Swaps in a minibinder against an actinomycete histone deacetylase

The starting design is a 63-residue helical minibinder that rests its first two helices and its C-terminal end on a protein annotated as a histone deacetylase from Actinomycetes. Structures and binding effects alike are computed, not measured, and may be mistaken.

Target sequence: MTRVWYVSYGSNMHLDRFVRYLDLCRDPTPPAATRPLTIPGGVYLATESPIWGGGRAFYDPHLPRTTAARAYLITERQFGDVVAQEMYRAPGEDLDLRPALDTGRHALGPGRYETLLHLGDHDGHPALTFTAPWRAEDVEHTAPSAAYLTMLKEGLRAAHGWTVDRIAAYLAACTTFWTPEDIENL

Starting binder: MSKKLKLFKKLFEKIPSVAEFVELLELIRNSKDYEKAYERLKSKGFSDEEAKEIMEILLSKQQ

Structure prediction before any mutation:
């Protein structure tokens, strides 16, 4: 069975949360492996989350920063079912990953989280994520909610074991709407 | 196919519009609008138990 690294840079970095997505996959089996990962690029907060309120995370590989992420080794079928959920589409249909694997980038549509990115290979498996089709500079950035930032803090601690001050500095680089001190005190 | 997956797929059959789906998520997020979300699901033909389970599923998901 073909496996890929799903690279999460948002709230799914916390495994207990990601399991909720796996529960809605055709195959809910836990990831075969997890690992922290850093990738070139940056995270910014934009659009409006209907669940969290406020900005939600997007990855832009062209930002001159480094993104902290967590990679989950899952099947291609599981990855497709996770992506469908993020696109507000019914899971359960196979997703052809070949275009993204061959060219590095494939848009499944024009919306948020509908652009697949191939981030290289790790331990013989391709690493993939999904993000917006636009650049950070081409969209209005929005303030994330306290609840969303708290979830990101918990995910970064779980994935990377960072201190609260390092997490706050990282997240304050992702958004101008929160200071490091305010993020530390969440 | 699990019961949760079957129910989740049924949700997209009853609410195929992305705009309507986003409205449902916004109602669920706001605690004062929880009953409105529940009633909307009931109006689409979901049972009491199905509507409650759908709302639990959607509350557990974020990005």
């Amino acid at each position: 069975m073909t496996r890929v690294w799903y690279v999460s840079y948002g709230s799914n970095m916390h495994l207990d949360r990601f399991v909720r997505y796996l529960d809605l996959c055709r195959d809910p089996t836990p990831p075969a492996a997890t690992r922290p990962l850093t990738i070139p690029g940056g995270v910014y907060l934009a659009t409006e989350s209907p669940i969290w309120g406020g900005g939600r995370a997007f990855y832009d590989p062209h930002l001159p920063r480094t993104t902290a992420a967590r990679a989950y080794l899952i099947t291609e079928r599981q990855f497709g079912d996770v992506v469908a959920q993020e696109m507000y589409r019914a899971p359960g249909e196979d997703l052809d990953l070949r275009p993204a694997l061959d060219t590095g980038r494939h848009a499944l549509g024009p919306g948020r989280y509908e652009t697949l990115l191939h981030l290289g290979d790790h331990d013989g498996h391709p690493a993939l994520t999904f993000t917006a089709p636009w650049r950070a500079e081409d969209v209005e950035h929005t303030a994330p909610s306290a609840a969303y930032l708290t979830m990101l803090k918990e995910g970064l601690r779980a994935a990377h074991g960072w201190t609260v001050d390092r997490i706050a500095a990282y997240l304050a680089a992702c958004t101008t709407f929160w200071t490091p001190e305010d993020i530390e005190n969440l | 196919m699990s019961k949760k997956l079957k129910l989740f797929k049924k949700l997209f059959e009853k609410i195929p519009s992305v705009a309507e789906f986003v409205e449902l998520l916004e109602l669920i997020r706001n605690s004062k609008d929880y009953e409105k979300a529940y009633e909307r699901l009931k109006s689409k033909g979901f049972s009491d138990e199905e509507a409650k389970e759908i709302m639990e599923i959607l509350l557990s998901k974020q990005q």

In binder helix 1, L5, F8 and F12 lie across the target's L24, R26 and the Y88 to P91 loop. In helix 2, F21, V22, L25, E26 and R29 cover the target's Y88 and P50 to G53 loop. Binder I57 and S60, in helix 4, meet target L24 and R20, and the tail reaches target Q85, I51 and W52. Each mutant is made from the best design so far, the incumbent, and compared with it.

R29I, in helix 2, leaves predicted binding about unchanged. The arginine hydrogen-bonds to the backbone of target P50 and lies along I51, W52 and G53; isoleucine keeps only I51. Binder N30 picks up a bond to the P50 backbone, which may compensate. The starting design stays.

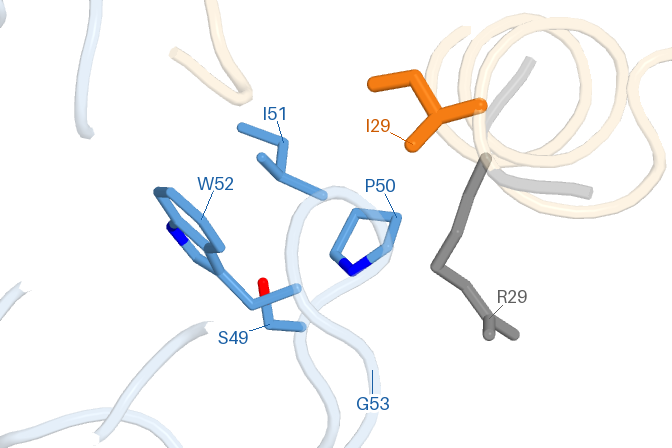
R29I beside target S49 to G53, with the old side chain gray, the new one orange and target residues blue. Throughout, dashed lines are the polar contacts of just the one model drawn; only those that persist from model to model count as bonds in the text.

With Q63K at the C-terminus, computed binding holds about level, and the swap is not kept. Glutamine only grazes target R17 and W52, and lysine only grazes M151, so there seems little to gain or lose.

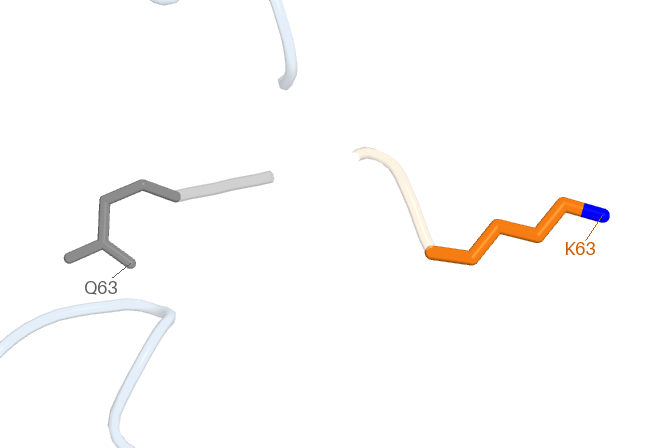
Q63K, with no target residue near enough to draw.

F12Y and Q62W together make predicted affinity fall steeply. Binder F12 had rested on target Y88, R89 and A90, and Q62 on I51 and W52. The mutant cannot be placed reliably, and this pair alone cannot show which swap is responsible.

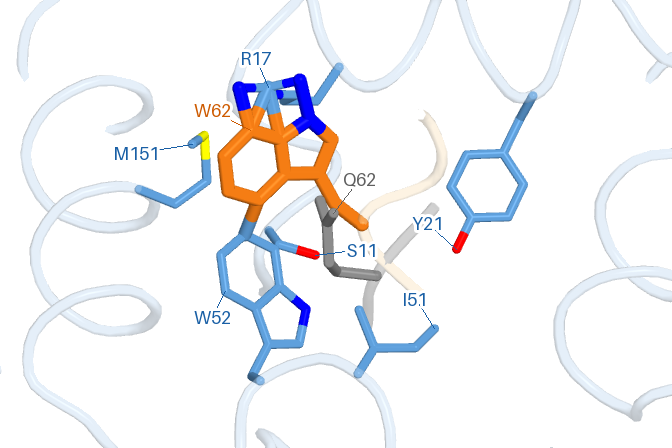
Q62W with target S11, R17, Y21, I51, W52 and M151.

F8D, in helix 1, greatly reduces predicted binding. The phenylalanine sits against target L24 and P91, and with aspartate no dependable pose emerges. A short, charged side chain is probably a poor substitute on these nonpolar surfaces.

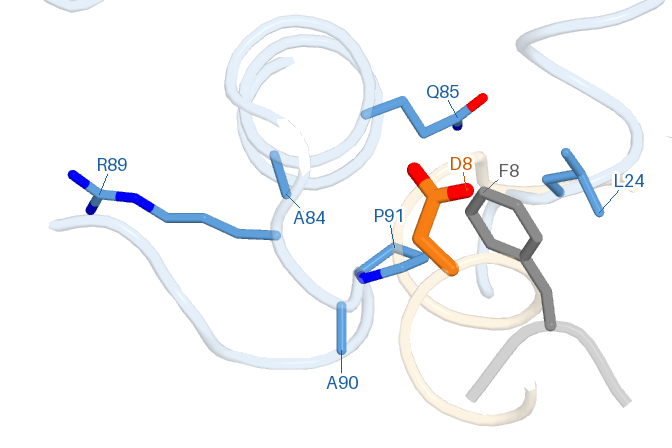
F8D with target L24, Q85 and R89 to P91.

Computed binding also goes far down with K4V. The lysine only brushes target D23 and L24, so its contacts do not explain why the binding mode becomes uncertain. Lost attraction to D23 or valine's weaker helix preference might contribute.

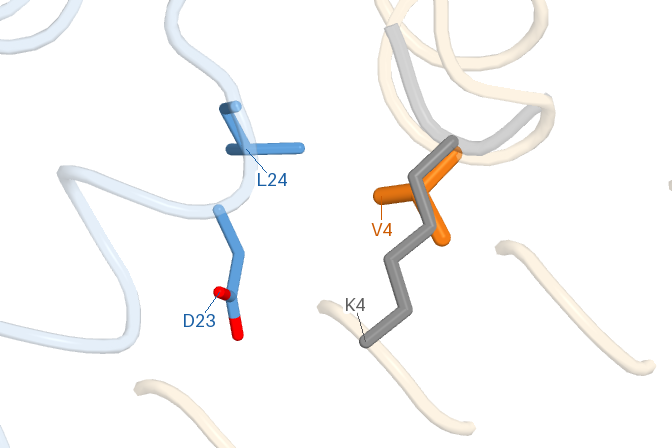
K4V with target D23 and L24.

For L5N, predicted affinity is much lower. Leucine leans on target R26 and P91, whereas the asparagine mutant has no convincing placement. The site likely needs more nonpolar surface than a small amide offers.

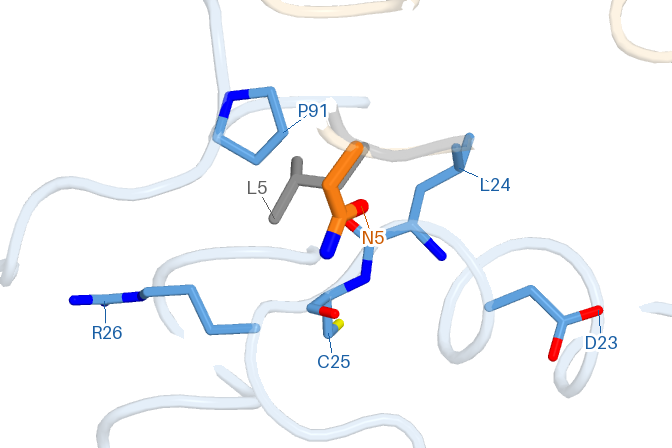
L5N with target D23 to R26 and P91.

Q62N, in the tail, makes no clear difference to predicted binding. The shorter amide keeps target I51 and gives up W52, while binder K61 gains contact with target Y21. The starting design remains the incumbent.

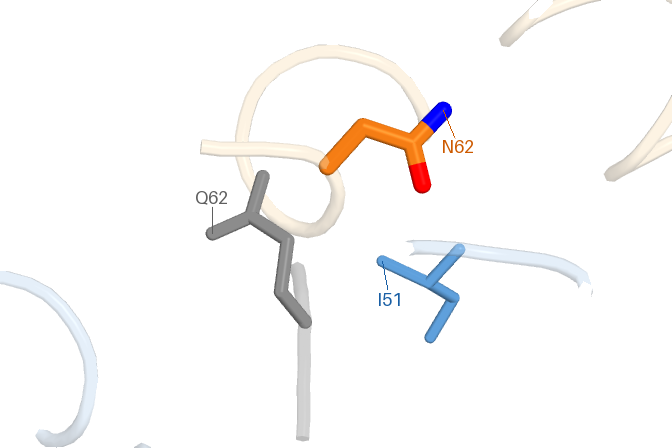
Q62N beside target I51.

When L5I is paired with R29N, predicted affinity falls. Isoleucine keeps target R26 and P91 and adds C25. Asparagine bonds to the backbone of target I51 instead of P50 and no longer covers W52 or G53, while binder K9 gains a salt bridge to target E93. The new contacts evidently do not offset the cost, which cannot be assigned to either swap.

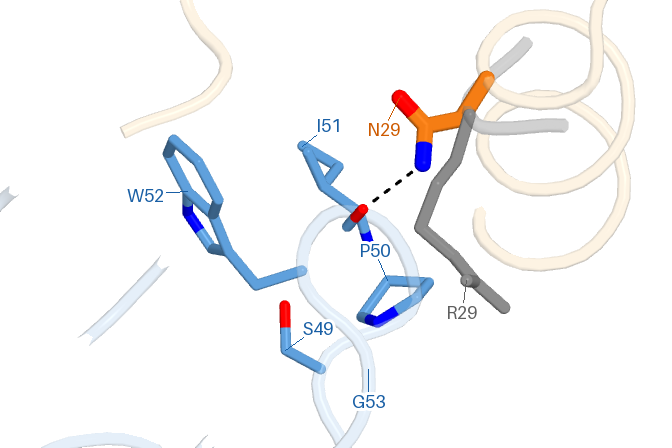
R29N with target S49 to G53.

F8W with V22L sends computed binding sharply down. Binder F8 had lain on target L24 and P91, and V22 on P50 and Y88; the mutant has no trustworthy pose. Both side chains grow, so crowding at either site is plausible.

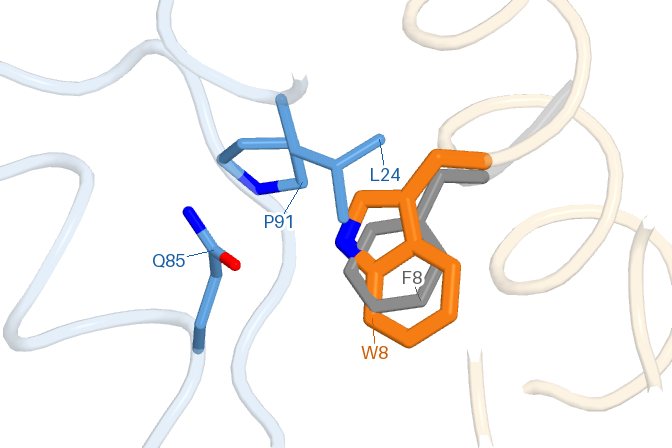
F8W with target L24, Q85 and P91.

Q62D improves predicted binding and becomes the incumbent. Where glutamine simply rested on target I51 and W52, aspartate forms a salt bridge with R56 and hydrogen bonds with S49 and Y88, still touching I51. Its backbone bonds to target R17, Y21 and W52, and neighboring binder Q63 now reaches target Y6 and G10. Since the similarly sized asparagine brought no gain, the charge probably matters, despite the like charge of target E86 nearby.

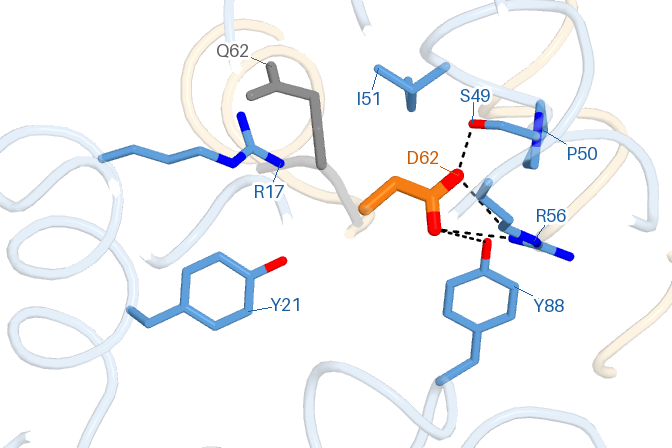
Q62D with target R17, Y21, S49 to I51, R56 and Y88.

With V22L as the only swap on this new incumbent, predicted affinity is far lower. Valine touches both target P50 and Y88, but leucine keeps only Y88. The spot appears to suit a compact side chain, and this swap could have been enough to spoil the earlier pairing with F8W.

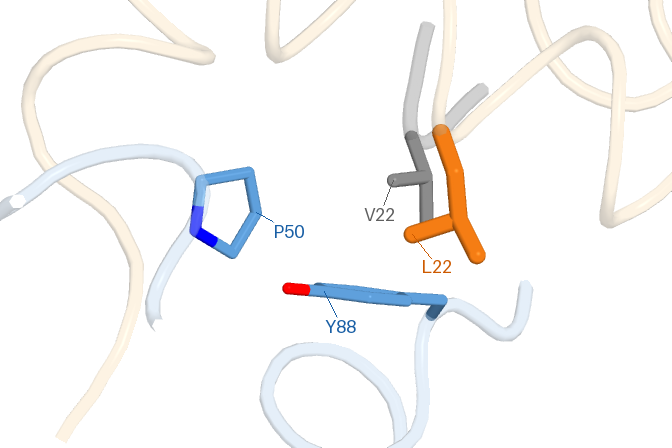
V22L with target P50 and Y88.

Combining L5V and K61R reduces predicted binding heavily. Valine meets target L24 in place of R26 and P91. Binder K61 had lain on target Y21 and hydrogen-bonded to Q85 and, through its backbone, R17; arginine scarcely reaches them. A salt bridge that the incumbent makes from binder K4 to target D23 also disappears. Both ends of the binder loosen, so neither swap can be singled out.

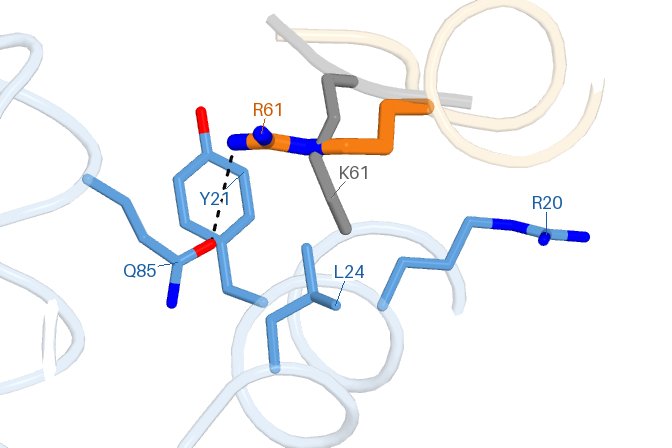
K61R with target R20, Y21, L24 and Q85.

Predicted affinity falls a long way with K61P, and no reliable pose remains. Proline cannot reproduce the lysine's reach to target Y21 and Q85, and its ring may bend the tail away from its backbone bond with R17.

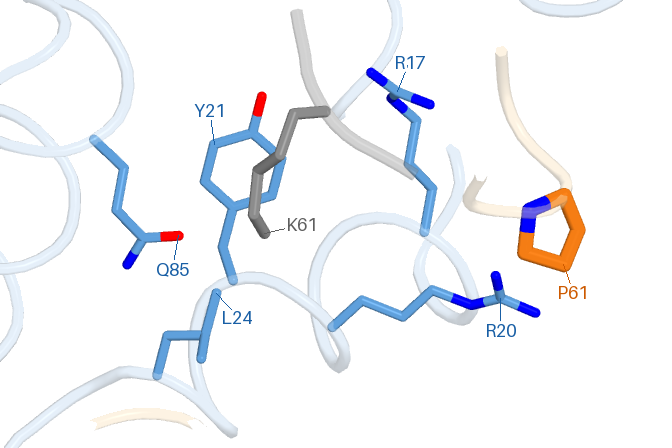
K61P with target R17, R20, Y21, L24 and Q85.

L5A plus F8L takes computed binding far down. Alanine trades target R26 and P91 for L24, while leucine retains the phenylalanine's partners, L24 and P91. Binder S2 gains a bond to the backbone of target D23, but binder K4 loses its salt bridge there and V22 leaves target P50. Shrinking both side chains may shift the whole binder, though their shares are unknown.

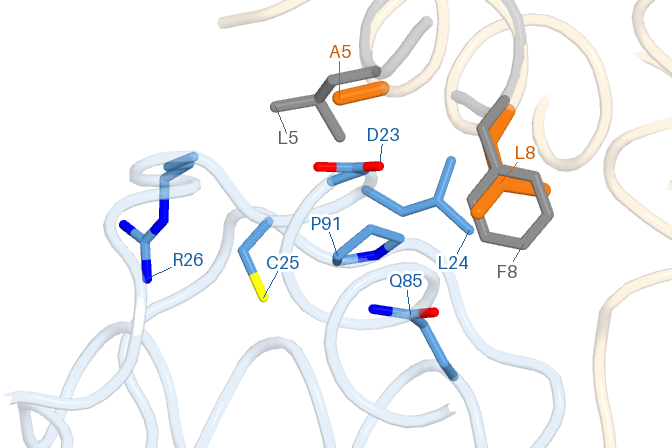
L5A and F8L with target D23 to R26, Q85 and P91.

F12Y, this time alone, gives much lower predicted affinity. Phenylalanine fits against target Y88, R89 and A90, yet adding a hydroxyl leaves the pose unresolved. There may be no room or polar partner for it, which could also account for the earlier result with Q62W.

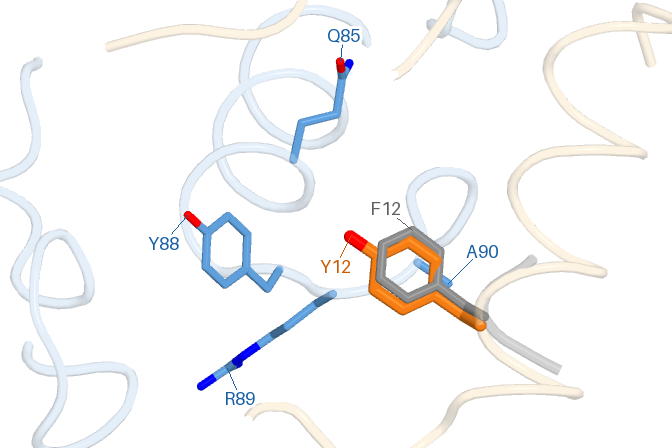
F12Y with target Q85 and Y88 to A90.

With L5Y, predicted affinity rises, and the swap joins Q62D in the incumbent. Tyrosine keeps target R26 and P91 and extends over L24 and C25. Binder M1 now touches target R26, S2 bonds to the D23 backbone, and F8 reaches target Q85. A broad ring seems to fill this site better than the smaller side chains tried.

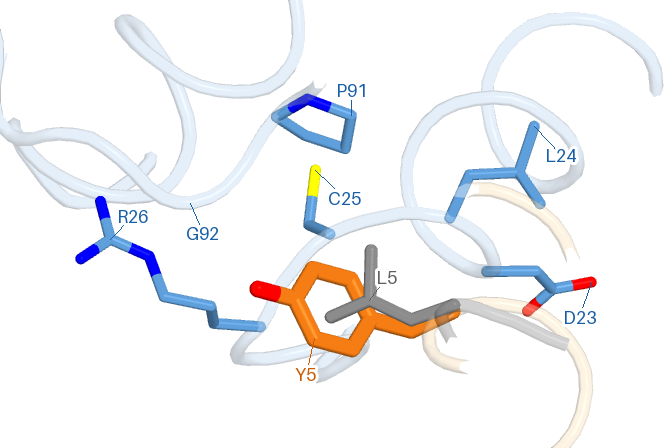
L5Y with target D23 to R26, P91 and G92.

L59K and S60I, both in helix 4, improve predicted binding, and both are kept. Binder position 59 only skims target I51 before and after. At position 60, isoleucine preserves the serine's backbone bond to target R17 and its contact with R20, and adds Y21. That extra nonpolar contact is a plausible cause, but neither swap is tested alone.

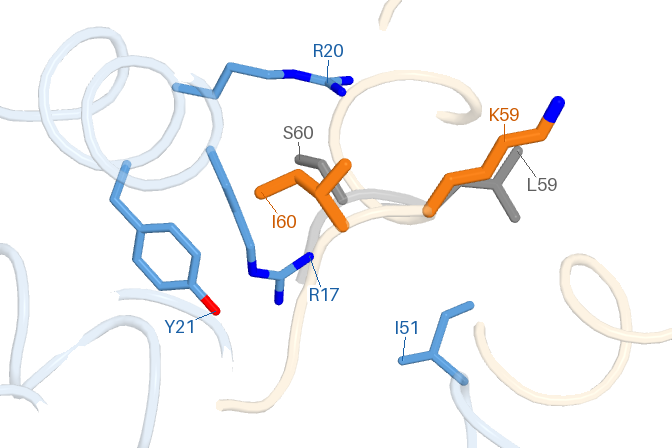
L59K and S60I with target R17, R20, Y21 and I51.

The best design overall carries L5Y, L59K, S60I and Q62D. Its predicted affinity is far higher than the starting design's, and its interface is modelled with confidence.

Final binder: MSKKYKLFKKLFEKIPSVAEFVELLELIRNSKDYEKAYERLKSKGFSDEEAKEIMEILKIKDQ

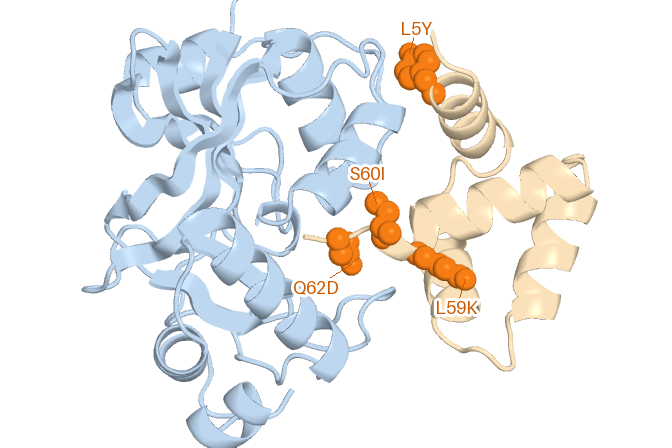
The final complex, with the target pale blue, the binder pale orange and the changed side chains as orange spheres.

Against this target, the predictions favor an aromatic face on binder helix 1: tyrosine at 5 across target L24 to R26 and P91, phenylalanine at 8 on L24 and P91, and phenylalanine at 12 on Y88 to A90, with binder K4 next to target D23. In helix 2 they favor compact valine at 22 between target P50 and Y88, flanked by nonpolar binder F21 and L25; position 29 tolerates isoleucine. At the C-terminal end they favor aspartate at 62 facing target R56, lysine at 61 reaching Y21 and Q85, and, less certainly, isoleucine at 60 on R20 and Y21. They argue against small polar side chains at binder positions 5 and 8, valine at 4, a hydroxyl on the ring at 12, leucine at 22 and proline at 61.